# Fitting a helical minibinder to a ricin B lectin domain

A surface that mixes acidic side chains with exposed nonpolar ones poses two problems: a binder must cover the greasy patches while leaving the carboxylates with water or a polar partner. Such a site occurs on the target here, a ricin B lectin domain-containing protein from Phlebopus sp. FC_14. All structures and binding changes below are computed, not measured.

Target sequence: MSSPLPDGNYRIINVAYGNLDADLIDGYVIGGPTDSPSTTNVWTLKNVGANQVTLLNAYANNFASLFIKDESVAGSQTATTWALVSSKANEYLITVGDAQELAWKLLGPWVGAPVQLEASVKSDTTENWTFEPV

Starting binder, 66 residues: MSRELRRLVRYLRRLLRAARRRGIPVSGPDELDRELETADESDFETLSPYLEEYSEVFYYWFMRNR

In silico complex, binder last:
Amino acid sequence: MSSPLPDGNYRIINVAYGNLDADLIDGYVIGGPTDSPSTTNVWTLKNVGANQVTLLNAYANNFASLFIKDESVAGSQTATTWALVSSKANEYLITVGDAQELAWKLLGPWVGAPVQLEASVKSDTTENWTFEPV
Amino acid sequence: MSRELRRLVRYLRRLLRAARRRGIPVSGPDELDRELETADESDFETLSPYLEEYSEVFYYWFMRNR
């Protein structure tokens, strides 16, 4: 069983703020420039179950993981399994929870803006991401 | 305090602490520290400019020093 996307390396670009992608900086996922020369914004997606993926950061070599107390996505050796929920063709919410009730949200249009977990809203373009193969 | 303000305060405390620990030259760290001590009395507009400034400075510092 797999998600909508094959295993591979991706940049994860925000739909609302398309110049920004998910970037693991100092242990936390933030919005970084898509033209960054670093691999801090490159994620290895691996299917590990029925619509269950892990996202390994290529620079830090640790996983995007839920940090409940901070409502953030942080780097950890313990992986969170995320579910990709299609909103439109090639646009996905990155969700967690039994009912996929929480999704990654980029909080603003500036470099370094935090990514935090919010209630899943398919129509919210700040909660939608495109996965660009690297 | 609203949920969004609580998250902003928590996040800014993290950035400020990291900036001081690493010696990152951010604007107004003592002023921000004071505003965060009275967070229940601060409004979102007072704190949100720090978020954008600190986030960007922190990102480029990390990139330069990674």

Binder helix 1 presents arginines to target Asp26, Asp70, Glu71 and Glu118, while helix 3 lies across target Ile25, Pro33, Trp110, Val111 and Pro114. Each mutant is made from, and compared with, the working design, meaning the best so far. Edited residues always belong to the binder.

## Arg14His, Tyr59Trp and Arg66Gln

Arg14 touches target Tyr28 and pairs with Asp70; binder Tyr59 rests among target Ile25, Ile30, Pro33 and Val111; and terminal Arg66 meets the target's own Tyr59. Given these edits, the model expects greatly diminished binding. No reliable pose emerges, so contacts cannot identify the cause.

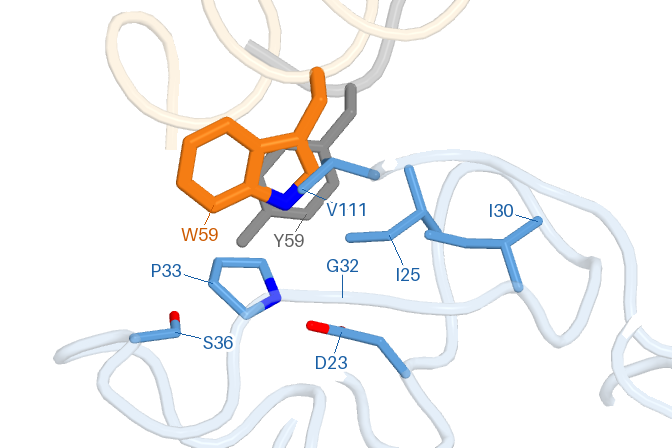
Tyr59Trp near target Ile25, Ile30, Pro33 and Val111, with the old side chain gray, the new one orange and target residues blue. Dashes in these pictures mark polar contacts in a single prediction; a bond that most other predictions lack is treated as absent in the text.

## Glu56Gln and Arg66Gln

Glu56, on helix 3, only grazes target Val111, and Arg66 leans on target Tyr59. In the prediction, this mutant looks like an improvement. Gln56 lies against target Trp110, which gains a hydrogen bond from binder Ser55, while Gln66 keeps the tyrosine contact and hydrogen-bonds to target Ser38. Either amide could be responsible, and both enter the working design.

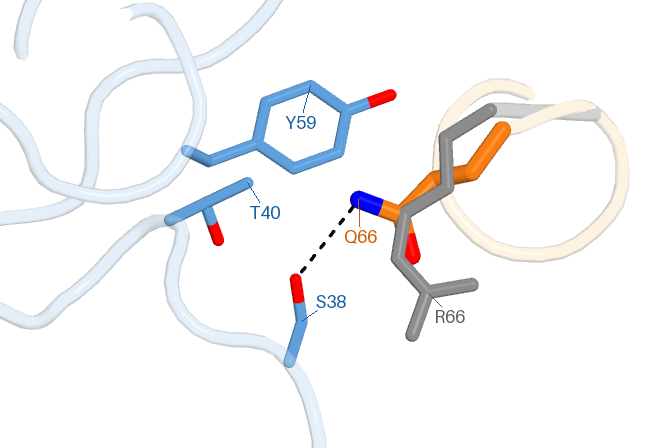
Arg66Gln beside target Ser38, Thr40 and Tyr59.

## Leu12Gly, Gln56Glu and Val57Ala

Gln56 touches target Trp110, whereas Leu12 and Val57 make no lasting target contact. Set against the working design, this mutant is a much weaker predicted binder. Glu56 shifts to target Val111, and binder Leu51 leaves target Trp110 and Pro114. Shrinking two nonpolar side chains may loosen the fold, though the restored charge could also matter.

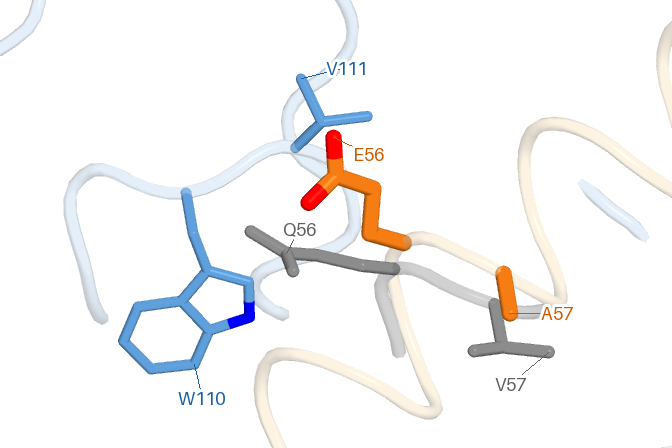
Gln56Glu and Val57Ala with target Trp110 and Val111.

## Phe58Ile, Phe62Ile and Gln66Arg

Both helix 3 phenylalanines touch target Asp26, Phe62 also meets target Ile25, and Gln66 contacts target Ser38 and Tyr59. The calculation suggests essentially unchanged binding, so the working design stays. Ile62 preserves its contacts, Ile58 has none, and Arg66 hydrogen-bonds to both of Gln66's partners. New salt bridges from binder Arg10 and Arg21 may offset lost packing.

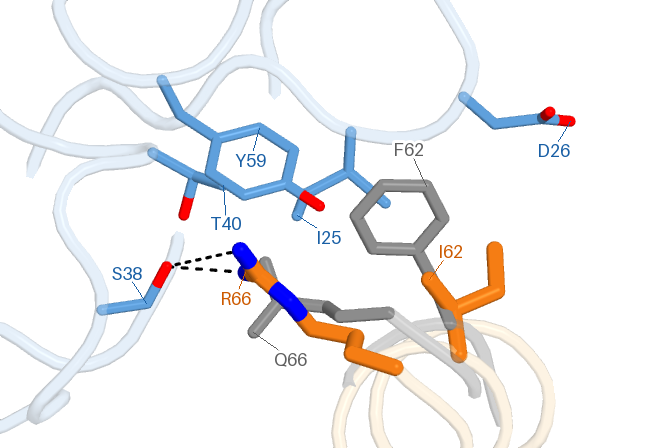
Phe62Ile and Gln66Arg with target Ile25, Asp26, Ser38 and Tyr59.

## Arg10Gln and Phe62Gln

Arg10, on helix 1, hydrogen-bonds to the backbone of target Lys69, and Phe62 covers target Ile25 and Asp26. Should these edits be adopted, the target is expected to be held more weakly. Gln10 hardly reaches the target, and Gln62 retains only Ile25. Position 62 may prefer a nonpolar group, but its effect is not isolated.

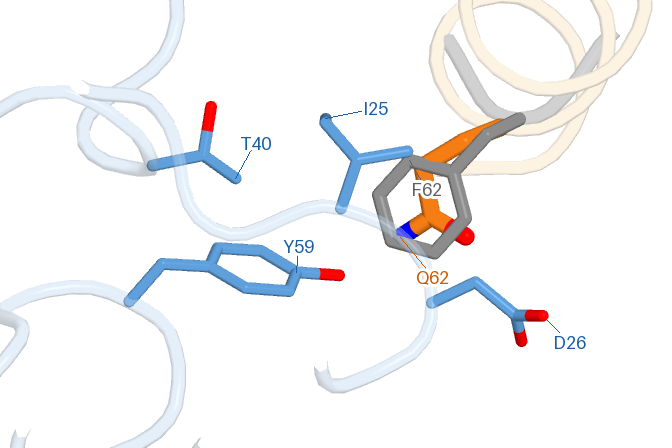
Phe62Gln near target Ile25 and Asp26.

## Leu51Gln, Glu52Met and Tyr59Phe

On helix 3, Leu51 spans target Trp110 and Pro114, Glu52 touches the same tryptophan, and Tyr59 covers the patch around target Pro33. In this mutant, predicted recognition is far poorer. The model finds no trustworthy placement; losing the leucine's nonpolar surface or the tyrosine's hydroxyl could contribute.

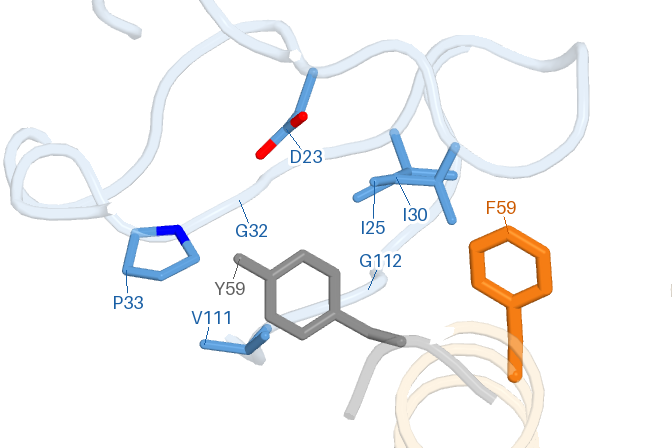
Tyr59Phe, laid onto the earlier design's pose, near target Asp23, Ile25, Pro33 and Val111.

## Arg7Asn and Arg22His

On helix 1, Arg7 pairs with target Glu71 and Glu118 and hydrogen-bonds to Gln116, while Arg22 pairs with target Asp26. Given these edits, the model expects roughly unaltered binding, and neither is kept. Asn7 hydrogen-bonds to target Glu71, and His22 falls out of contact. The lost salt bridges seem to be worth little, as is common where water competes for charges.

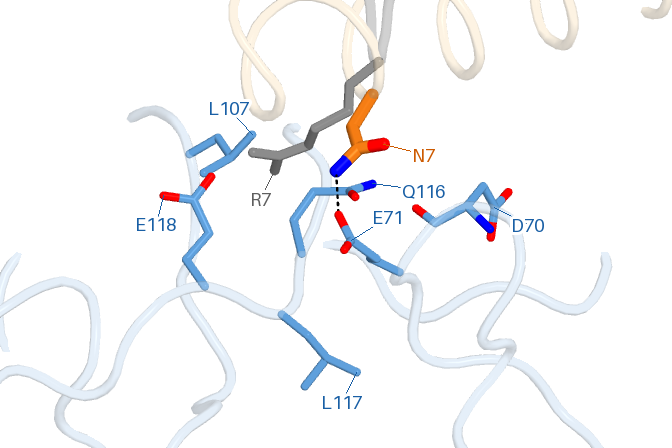
Arg7Asn with target Glu71, Gln116 and Glu118.

## Arg14Asn and Leu51Phe

Arg14 reaches target Tyr28 and Asp70, and Leu51 bridges target Trp110 and Pro114. As modelled, this mutant looks like a long step backward. Asn14 loses both partners, and Phe51 keeps only the tryptophan. Too little reach at 14, an awkward shape at 51, or both could be responsible.

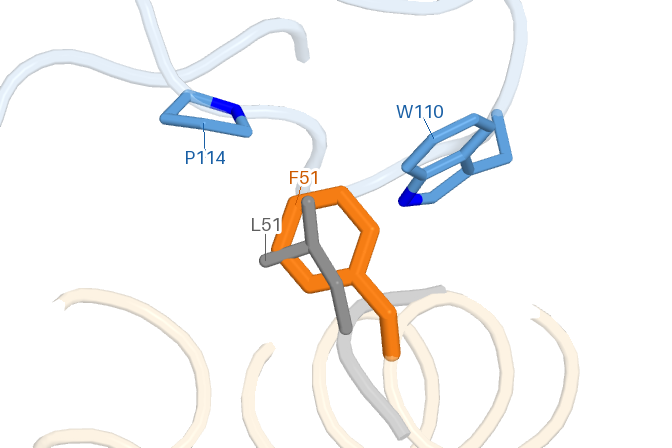
Leu51Phe beside target Trp110 and Pro114.

## Gln56Tyr

Gln56 lies against the indole of target Trp110. Set against the working design, the tyrosine mutant is a weaker predicted binder. Tyr56 merely brushes target Val111, while binder Leu51 and Tyr60 lose target Pro114 and Val111, respectively. The rigid ring probably fits poorly here and disturbs its neighbors' packing.

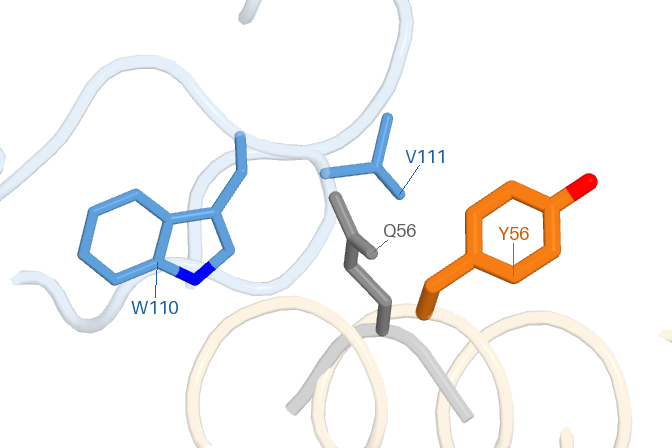
Gln56Tyr with target Trp110 and Val111.

## Arg7Val

Arg7 engages target Glu71, Gln116 and Glu118. Modelling the valine suggests better binding, and the edit joins the working design. Val7 rests on target Gln116, and binder Arg3, Arg10 and Tyr11 gain hydrogen bonds to the target's Leu117 backbone, Gln116 and Val115 backbone, respectively. Binder Arg14 loses its salt bridge. A compact nonpolar group may let helix 1 settle against this strand; shortening alone may not suffice, since the mutant containing Asn7 shows no gain.

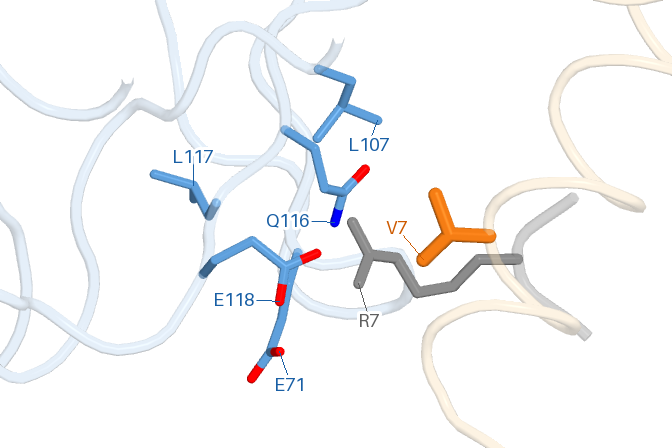
Arg7Val near target Glu71, Gln116, Leu117 and Glu118.

## Tyr11Asp, Leu51Phe and Phe62Arg

Tyr11, on helix 1, covers target Pro114 and hydrogen-bonds to Val115 and Gln116. Leu51 meets target Trp110 and Pro114, and Phe62 meets target Ile25 and Asp26. Should these edits be adopted, the predicted hold is far weaker. Phe51 and Arg62 keep their contacts, and Arg62 adds a salt bridge to Asp26, but Asp11 scarcely reaches the proline. Placing a carboxylate near an acidic target may outweigh the new ion pair.

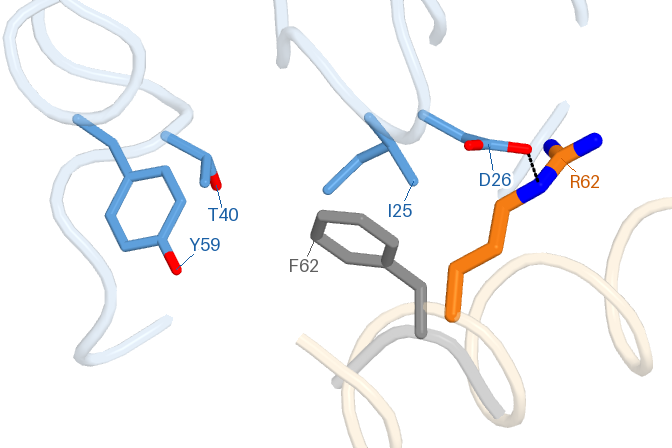
Phe62Arg beside target Ile25 and Asp26.

## Arg10His, Glu52Tyr and Tyr59Trp

Arg10 now engages target Asp70 and Gln116, Glu52 touches target Trp110, and Tyr59 occupies its nonpolar patch. In this mutant, computed recognition is poorer. His10 loses contact, Tyr52 stays on the tryptophan, and Trp59 trades target Ile30 for Ser36 and a hydrogen bond to Asp23. Binder Tyr11 also changes hydrogen-bond partners, so a poorly anchored helix 1 is one plausible cause.

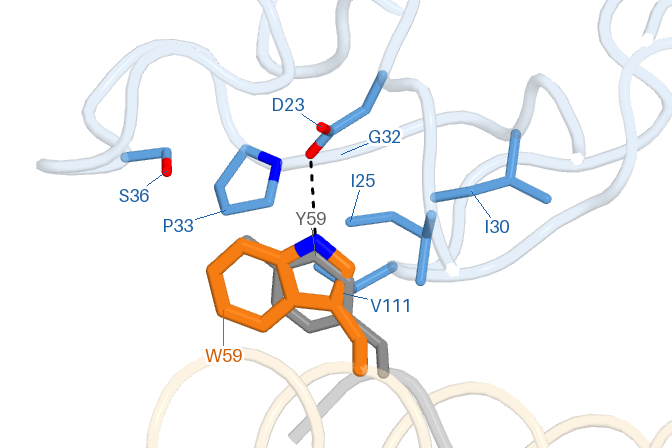
Tyr59Trp among target Asp23, Ile25, Pro33, Ser36 and Val111.

## Tyr11Lys, Gln56Asn and Tyr59Val

Tyr11 lies along target Pro114 to Gln116, Gln56 touches target Trp110, and Tyr59 spans target Ile25, Ile30, Pro33 and Val111. Given these edits, the model expects diminished binding. Lys11 loses the bond to target Val115, Asn56 turns to the backbone of target Val111, and Val59 uncovers target Ile25 and Pro33. Thinner packing along helix 3 may contribute.

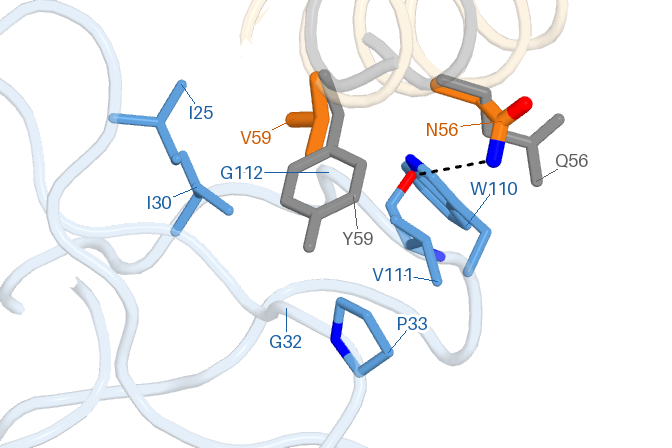
Tyr59Val and Gln56Asn with target Ile30, Trp110, Val111 and Gly112.

## Leu12Ala

Leu12 sits on helix 1 without a steady target partner. In the model, this mutant looks like a large step backward. Ala12 has no partner either, yet binder Tyr11 swaps its bonds to target Val115 and Gln116 for one to Gly112, and binder Leu51 leaves target Pro114. The leucine probably supports the arrangement of the helices, consistent with the mutant containing Gly12.

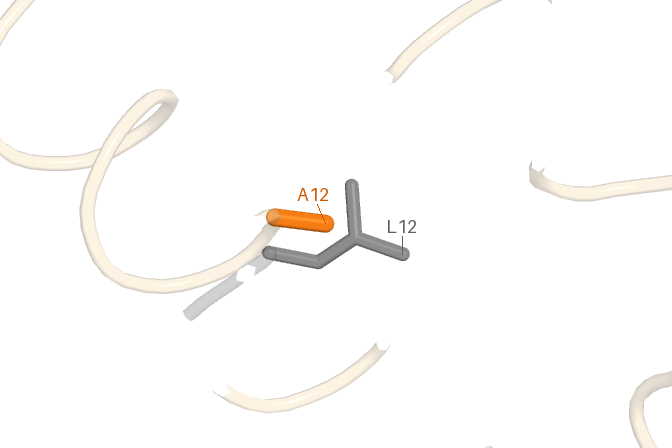
Leu12Ala, with no target residue close enough to be drawn.

## Tyr11Asn, Ala19Val and Phe58Val

Tyr11 contacts target Pro114, Val115 and Gln116, Ala19 on helix 1 has no steady target partner, and Phe58 touches target Asp26. Set against the working design, this mutant is a stronger predicted binder, and all three edits carry forward. Asn11 keeps the proline and glutamine contacts, Val19 stays clear of the target, and Val58 only skims it. Binder Ser55 gains a hydrogen bond to the backbone of target Gly112, and binder Phe62 reaches target Tyr59. Helix 3 may sit better, but no single edit can take the credit.

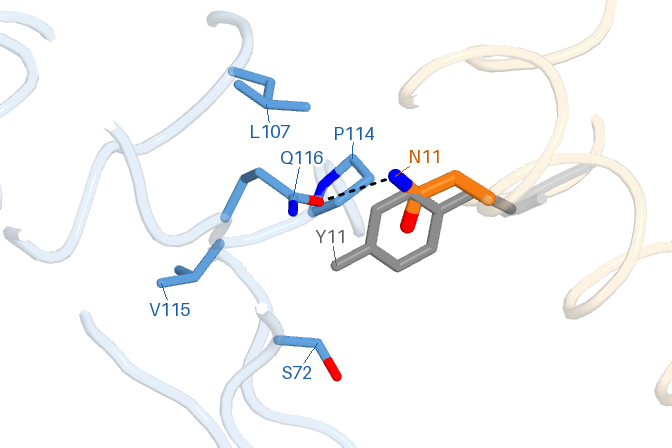
Tyr11Asn near target Pro114, Val115 and Gln116.

## Glu52Trp

Glu52 rests against target Trp110. The calculation suggests about the same binding with tryptophan, so glutamate stays. Trp52 touches the same partner, while binder Ser55 loses its bond to target Gly112. Extra aromatic surface apparently brings no net benefit here.

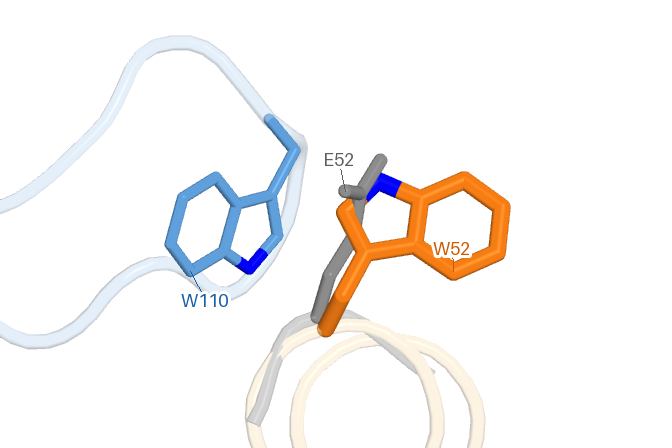
Glu52Trp beside target Trp110.

## Glu52Met, Ser55Glu and Tyr59Gln

Glu52 touches target Trp110, Ser55 hydrogen-bonds to target Trp110 and Gly112, and Tyr59 covers target Ile25, Pro33 and Val111. Should these edits be adopted, the target is expected to be held far more weakly. No dependable pose results. Crowding a carboxylate into the serine's place and putting an amide on the nonpolar patch are both possible causes.

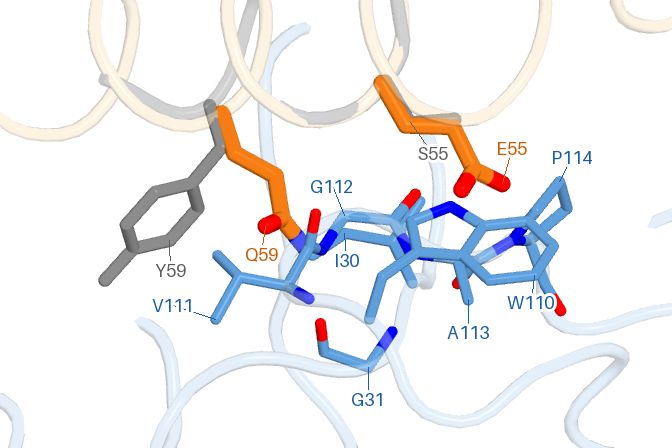
Tyr59Gln and Ser55Glu, laid onto the earlier design's pose, near target Ile30, Trp110, Val111 and Gly112.

## Arg10Val, Leu51Val and Tyr59Val

Arg10 pairs with target Asp70, Leu51 spans target Trp110 and Pro114, and Tyr59 covers the patch around target Pro33. In this mutant, modelled recognition is poorer. Val10 touches the aspartate without pairing, Val51 hardly reaches the tryptophan, and Val59 exchanges target Pro33 for Ile30. Valine is probably too short at one or more of these positions.

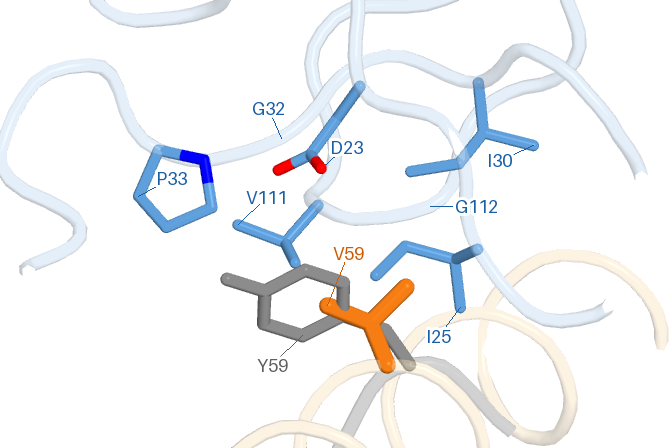
Tyr59Val among target Ile25, Ile30, Pro33 and Val111.

## Arg22Lys

Arg22 forms a salt bridge with target Asp26. Given lysine, the model expects essentially unaltered binding, and arginine stays. Lys22 makes the same bridge, suggesting that the shape of the cation matters little.

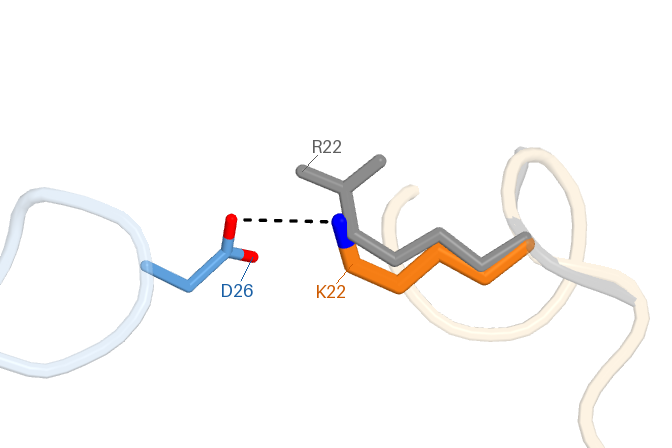
Arg22Lys beside target Asp26.

## Arg7Val, Tyr11Asn, Ala19Val, Glu56Gln, Phe58Val and Arg66Gln together

The best design overall carries these six edits and is predicted to bind far better than the start, with a confidently modelled interface.

Final sequence: MSRELRVLVRNLRRLLRAVRRRGIPVSGPDELDRELETADESDFETLSPYLEEYSQVVYYWFMRNQ

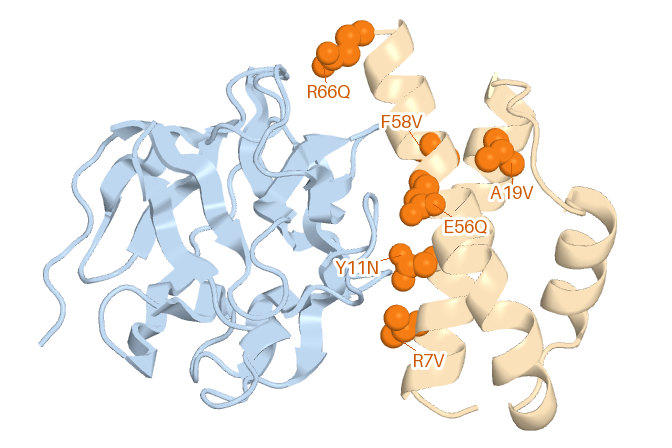
The final complex, with the target pale blue, the binder pale orange and side chains that differ from the start as orange spheres.

On helix 3, the predictions favor broad nonpolar coverage: Leu51 over target Trp110 and Pro114, Tyr59 over target Ile25, Pro33 and Val111, and a hydrophobic residue at 62 over target Ile25. Between them, small Ser55 hydrogen-bonds to the target loop and flexible, neutral Gln56 lies against its tryptophan. Most of these preferences are inferred from combined edits.

On helix 1, they favor compact valine at 7, a neutral hydrogen-bonding residue at 11 beside target Gln116, and long arginines at 10 and 14 reaching target Asp70 and Tyr28. Leucine is favored at 12 even without a target contact. Binder positions 22, 52, 58 and 66 appear more tolerant.

The predictions argue against shrinking Leu12 or placing tyrosine at 56 and, less directly, against acids at 11 or 55 and short side chains at 51 or 59. Although the site is acidic, they favor preserving the seating of both helices over simply adding salt bridges.